# Tuning a minibinder against the LytTR domain of RcoM 1

RcoM 1 is a heme-containing, CO-sensing transcriptional regulator from Paraburkholderia xenovorans, and the target here was its HTH LytTR-type domain.

Target sequence: IPVYRKNRVILLDLKDIVRFQGDGHYTTIVTRDDRYLSNLSLADLELRLDSSIYLRVHRSHIVSLQYAVELVKLDESVNLVMDDAEQTQVPVSRSRTAQLKELLGV

Starting 70-residue minibinder: SHMVKEMIKALKEFKEIAEKIDKKLAIMVQDAIDLLEEVLPEGKPMTKEQREEFEDYIADIAQRYIRLLQ

The site on the target included a helical patch (A43, D44, E46, L47), several arginines (R56, R59, R94, R96) and nearby loops. The starting binder met it mainly with helix 2, supported by helix 3. All structures and binding effects below are computed, not measured, and may be mistaken. Each trial was compared with the baseline, the best design up to that point.

## Trial 1: L35R and P41Y

Compared with the baseline, the binder carrying L35R and P41Y showed a large loss of predicted affinity. On helix 2, L35 had rested against target R59 and P41 against target R94, but the mutant could not be placed reliably. An arginine facing R59 may have been repelled, though either mutation could have been responsible.

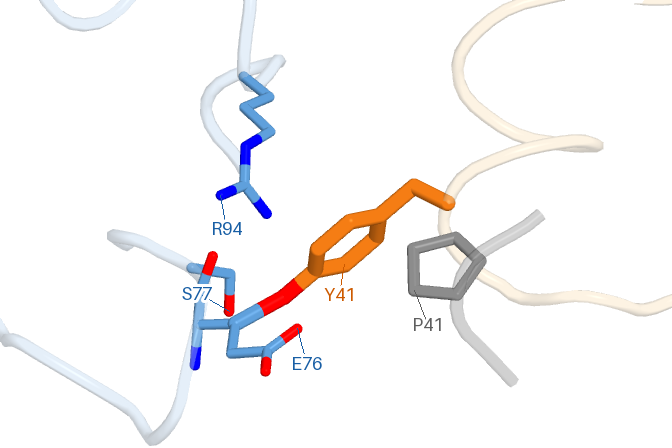
P41Y near target E76, S77 and R94, with the old side chain gray, the new one orange and target residues blue. These views use one predicted model apiece and draw its polar contacts as dashes; only those that persist from model to model count as bonds in the text.

## Trial 2: V4I and Q63R

The predicted effect of V4I and Q63R was stronger binding, and both joined the baseline. Neither position 4 on helix 1 nor position 63 on helix 3 held a lasting contact with the target before or after, so the contacts do not explain the gain.

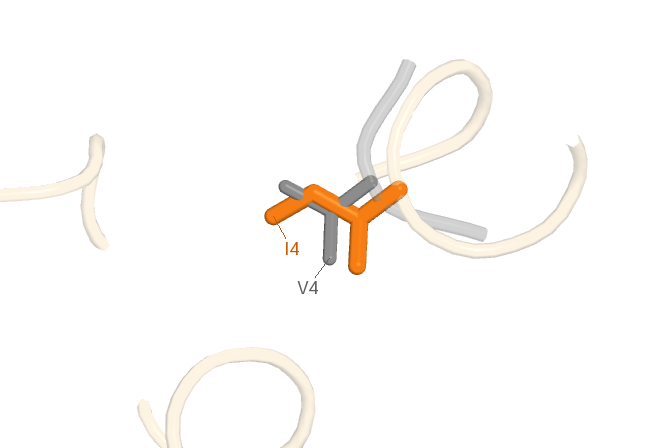
V4I, with no target residue close enough to draw.

## Trial 3: I4V, D56M and R64Y

The binder was modified through I4V, D56M and R64Y, and its computed affinity held roughly steady, so the baseline stayed. On helix 3, M56 reached target G24, where aspartate had made no stable contact. Positions 4 and 64 remained off the interface. The new contact may have added little, or another mutation may have offset it.

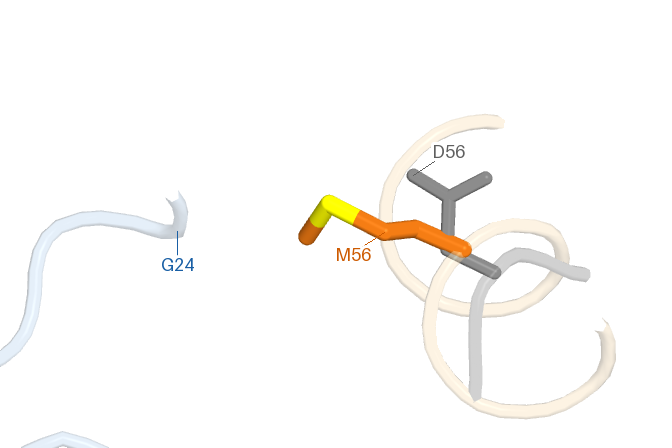
D56M beside target G24.

## Trial 4: P41F, D56M and R64Y

Together, P41F, D56M and R64Y were predicted to enhance affinity, and all were carried forward. Proline had touched only target R94, whereas F41 lay against both E76 and R94, its broad ring plausibly covering the carbon stems of those charged side chains. M56 grazed target G24 and H25, and Y64 stayed out of contact. The contrast with trial 3 points toward F41, but this variant also kept I4, so the credit is uncertain.

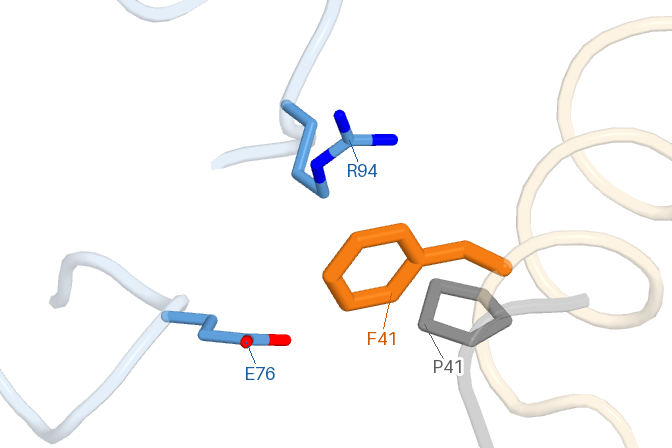
P41F beside target E76 and R94.

## Trial 5: I27V, F41E and Y57M

With I27V, F41E and Y57M, the modelled interaction was strongly disfavored, and the mutations were dropped. On helix 2, the shorter V27 kept target A43 and L47 but lost E46. E41 formed a salt bridge with target R94 but gave up E76. On helix 3, M57 only brushed target R59, where tyrosine had packed.

Binder K24 also lost packing against target D44 and L47. New hydrogen bonds to target S95 and H58 apparently could not make up for the looser fit.

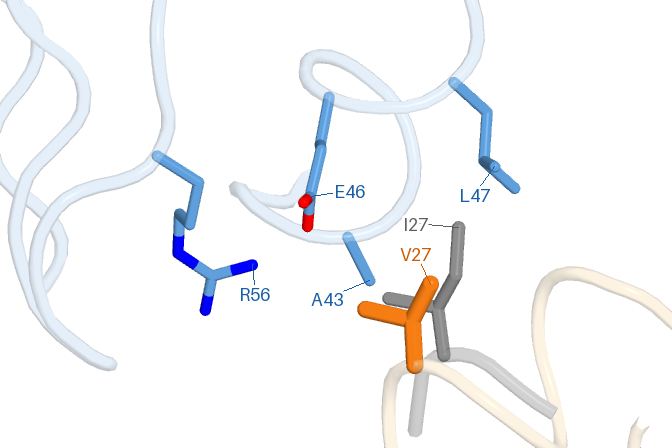
I27V among target A43, E46, L47 and R56.

## Trial 6: E53Y, M56S and Y57W

According to the prediction, the E53Y, M56S and Y57W variant bound far worse than the baseline, which was retained. No dependable binding pose emerged. Binder E53 had formed a salt bridge with target R59 while Y57 leaned on it, so removing the charge and enlarging the ring may have disrupted that arrangement. M56 had only skimmed target G24 and H25.

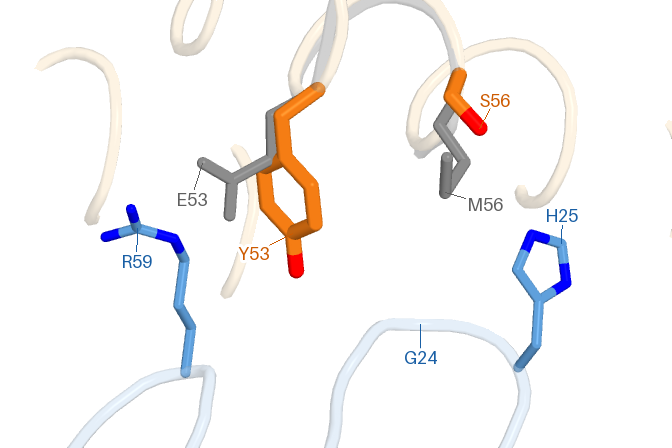
E53Y and M56S with target G24, H25 and R59.

## Trial 7: E6L, E16K and R63Q

Relative to the baseline, the binder carrying E6L, E16K and R63Q showed a slight gain in predicted affinity and became the new baseline. Positions 6 and 16 on helix 1 and position 63 on helix 3 had no persistent target contact in either form, leaving the small gain unexplained.

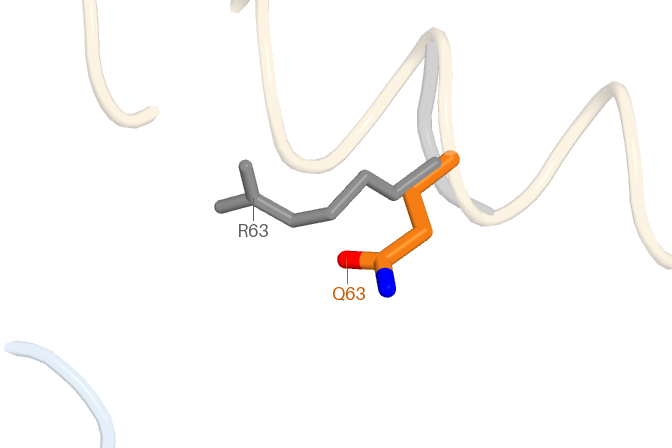
R63Q, with no target residue within drawing range.

## Trial 8: K23Y, K24R and L35W

The expected effect of K23Y, K24R and L35W was much weaker binding, and none was kept. On helix 2, K23 had touched target L47, while K24 lay across A43, D44 and L47 and formed a salt bridge with D44. Lysine suits such a patch because it offers a nonpolar stem and a positive tip. With bulkier residues here and opposite target R59, the binder had no convincing pose.

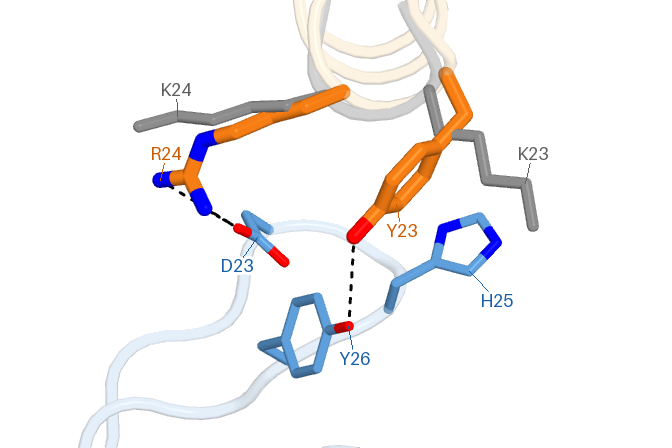
K24R and K23Y near target D23, H25 and Y26, with the old binder laid onto the new pose.

## Trial 9: K16E, F41P and M56D

K16E, F41P and M56D restored three starting residues, and computed affinity fell sharply, leaving the baseline in place. P41 kept target R94 but lost E76, and D56 lost methionine's packing against target G24 and H25. The baseline's hydrogen bond from binder D60 to target H25 also disappeared, although polar contacts formed elsewhere. Position 16 stayed off the interface, so lost contact with the target's loops is a plausible cause.

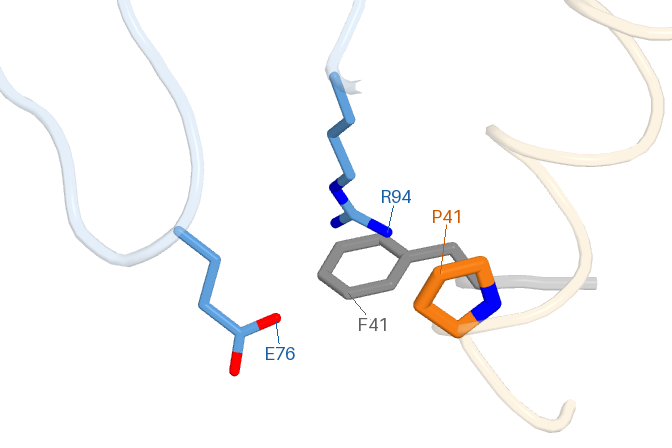
F41P beside target E76 and R94.

## Trial 10: K24L, Q30S and F41D

K24L, Q30S and F41D were predicted to reduce affinity greatly and were discarded. L24 still touched target A43 and D44, but lost L47 and the salt bridge. On the same helix, S30 lost glutamine's faint contact with target R96, and D41 traded packing against target E76 for a salt bridge with R94. Binder D31 also stopped packing against target R59, and binder D60 lost its hydrogen bond. As in trial 5, an added charge pair did not seem to offset the losses.

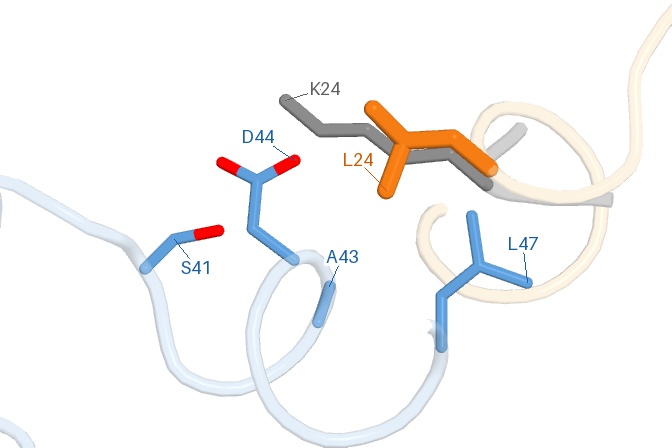
K24L among target S41, A43, D44 and L47.

## Trial 11: K24W, D31W and Y57D

With K24W, D31W and Y57D, binding was predicted to be heavily disfavored, and the baseline stood. The variant lacked a trustworthy pose. On helix 2, D31 had paired with target R56 and touched R59. The two tryptophans removed the charges facing target D44 and R56, while Y57D removed a ring from beside R59, and any of these could have unseated the binder.

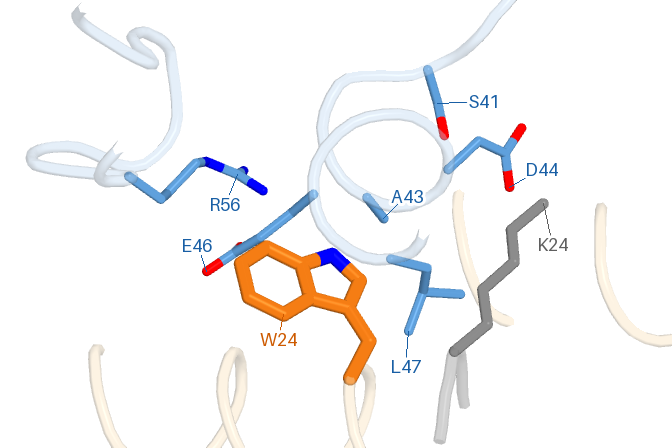
K24W with target S41, A43, D44, E46, L47 and R56.

## Trial 12: K23F and L35Q

The prediction had the K23F and L35Q variant binding far worse than the baseline, so it was set aside. K23's contact with target L47 and L35's with target R59 gave way to an uncertain pose. Polar glutamine may have been a poor substitute for leucine against the arginine's stem, but its effect cannot be separated from that of K23F.

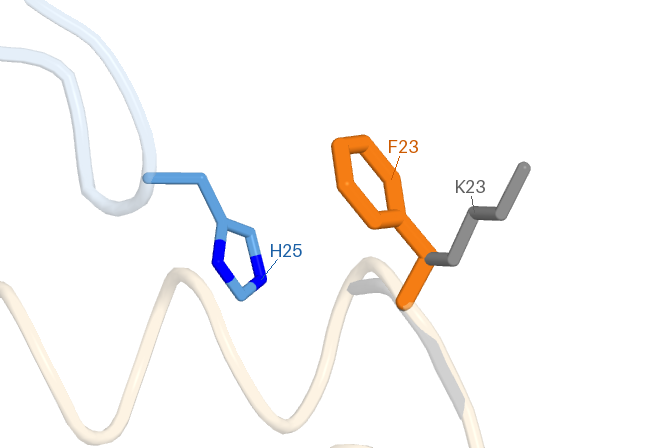
K23F near target H25, with the old binder laid onto the new pose.

## Trial 13: K24A and L35T

Against the baseline, the binder carrying K24A and L35T showed a large loss of modelled affinity and was not adopted. Its placement on the target was unreliable. Both side chains shrank, which probably removed packing against the target's helical patch and R59, and alanine could not pair with target D44.

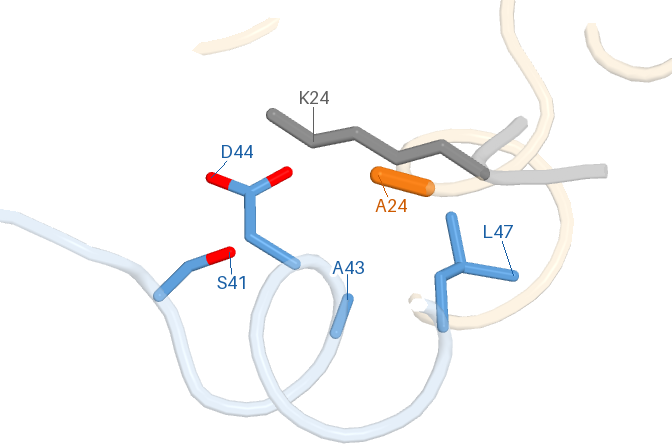
K24A among target S41, A43, D44 and L47.

## Trial 14: L6E, F41P and Y57M

The computed effect of L6E, F41P and Y57M was much weaker binding, so the baseline was unchanged. P41 held neither target E76 nor R94, M57 scarcely reached target R59, and position 6 remained out of contact. Binder M56 lost target G24, and binder D60 lost its bond to target H25. Gains at target S95 and R96 apparently did not compensate in a binder missing both aromatic rings.

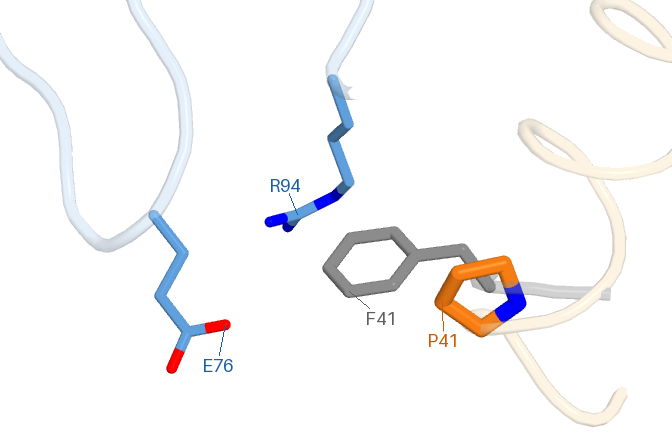
F41P with target E76 and R94.

## Trial 15: K23E, K24E and Y57M

With the binder modified through K23E, K24E and Y57M, predicted affinity fell steeply, and the mutations were dropped. No clear pose was found. Glutamates replacing the lysines would have faced a patch containing target D44 and E46, so repulsion is a reasonable inference. Y57M also removed the ring that had rested on target R59.

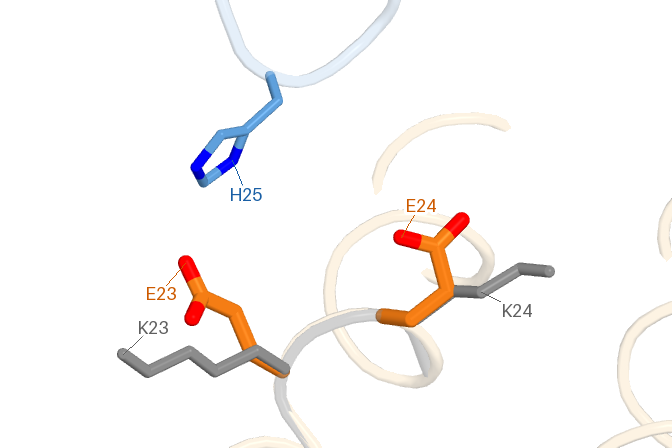
K24E and K23E near target H25, with the old binder laid onto the new pose.

## Trial 16: I27L, D34Q and D60T

I27L, D34Q and D60T were predicted to reduce affinity and were not kept. L27 preserved isoleucine's contacts with target A43, E46 and L47. Further along helix 2, Q34 exchanged a salt bridge with target R96 for hydrogen bonds to R59 and packing against R59 and S93. On helix 3, T60 lost the hydrogen bond to target H25.

Binder M56 also slipped off target H25, and binder K24 off target A43. The new contacts seem to have been worth less than the old.

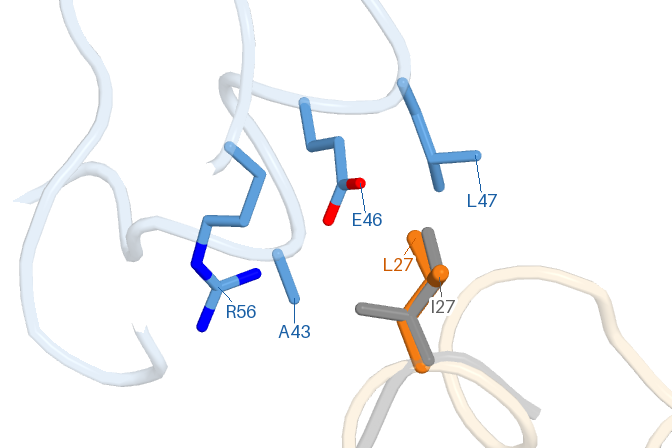
I27L among target A43, E46, L47 and R56.

## The final design

The best design came from trial 7. It carried V4I, E6L, E16K, P41F, D56M and R64Y, had a confidently modelled interface, and was predicted to bind far better than the start.

Final sequence: SHMIKLMIKALKEFKKIAEKIDKKLAIMVQDAIDLLEEVLFEGKPMTKEQREEFEMYIADIAQYYIRLLQ

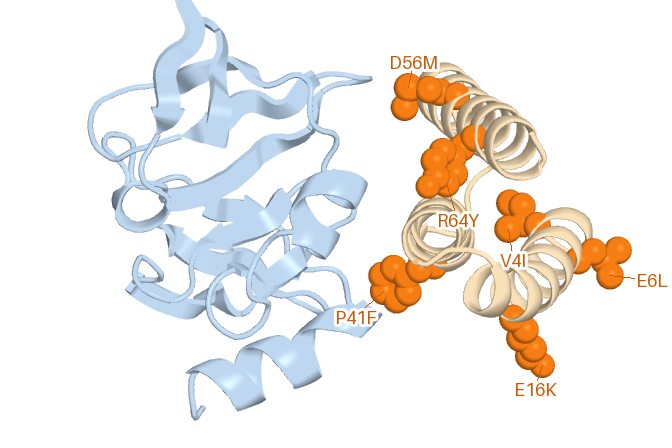
The final complex, with the target pale blue, the binder pale orange and side chains that differ from the start as orange spheres.

## What this target wants from a binder

The predictions favor close packing combined with matched charges, although mutations always came in groups, so each position's role is inferred. At the target's A43 to L47 patch, they favor a branched hydrophobic residue at binder position 27 and lysines at 23 and 24, the latter pairing with target D44.

Across the arginines, they favor acids: binder D31 for target R56, binder D34 for target R96, and binder E38 and E53 for target R59. Binder L35 and Y57 add aliphatic and aromatic packing around that same arginine. At the edges, the favored residues are binder F41 against target E76 and R94, binder M56 against target G24 and H25, and binder D60 hydrogen-bonded to that histidine.

The changes to avoid are those seen in variants predicted to bind worse: replacing K23, K24, D31, L35, E53 or Y57 of the binder, shortening I27, or swapping F41 for proline or an acid. New salt bridges and hydrogen bonds did not rescue designs that gave up established packing.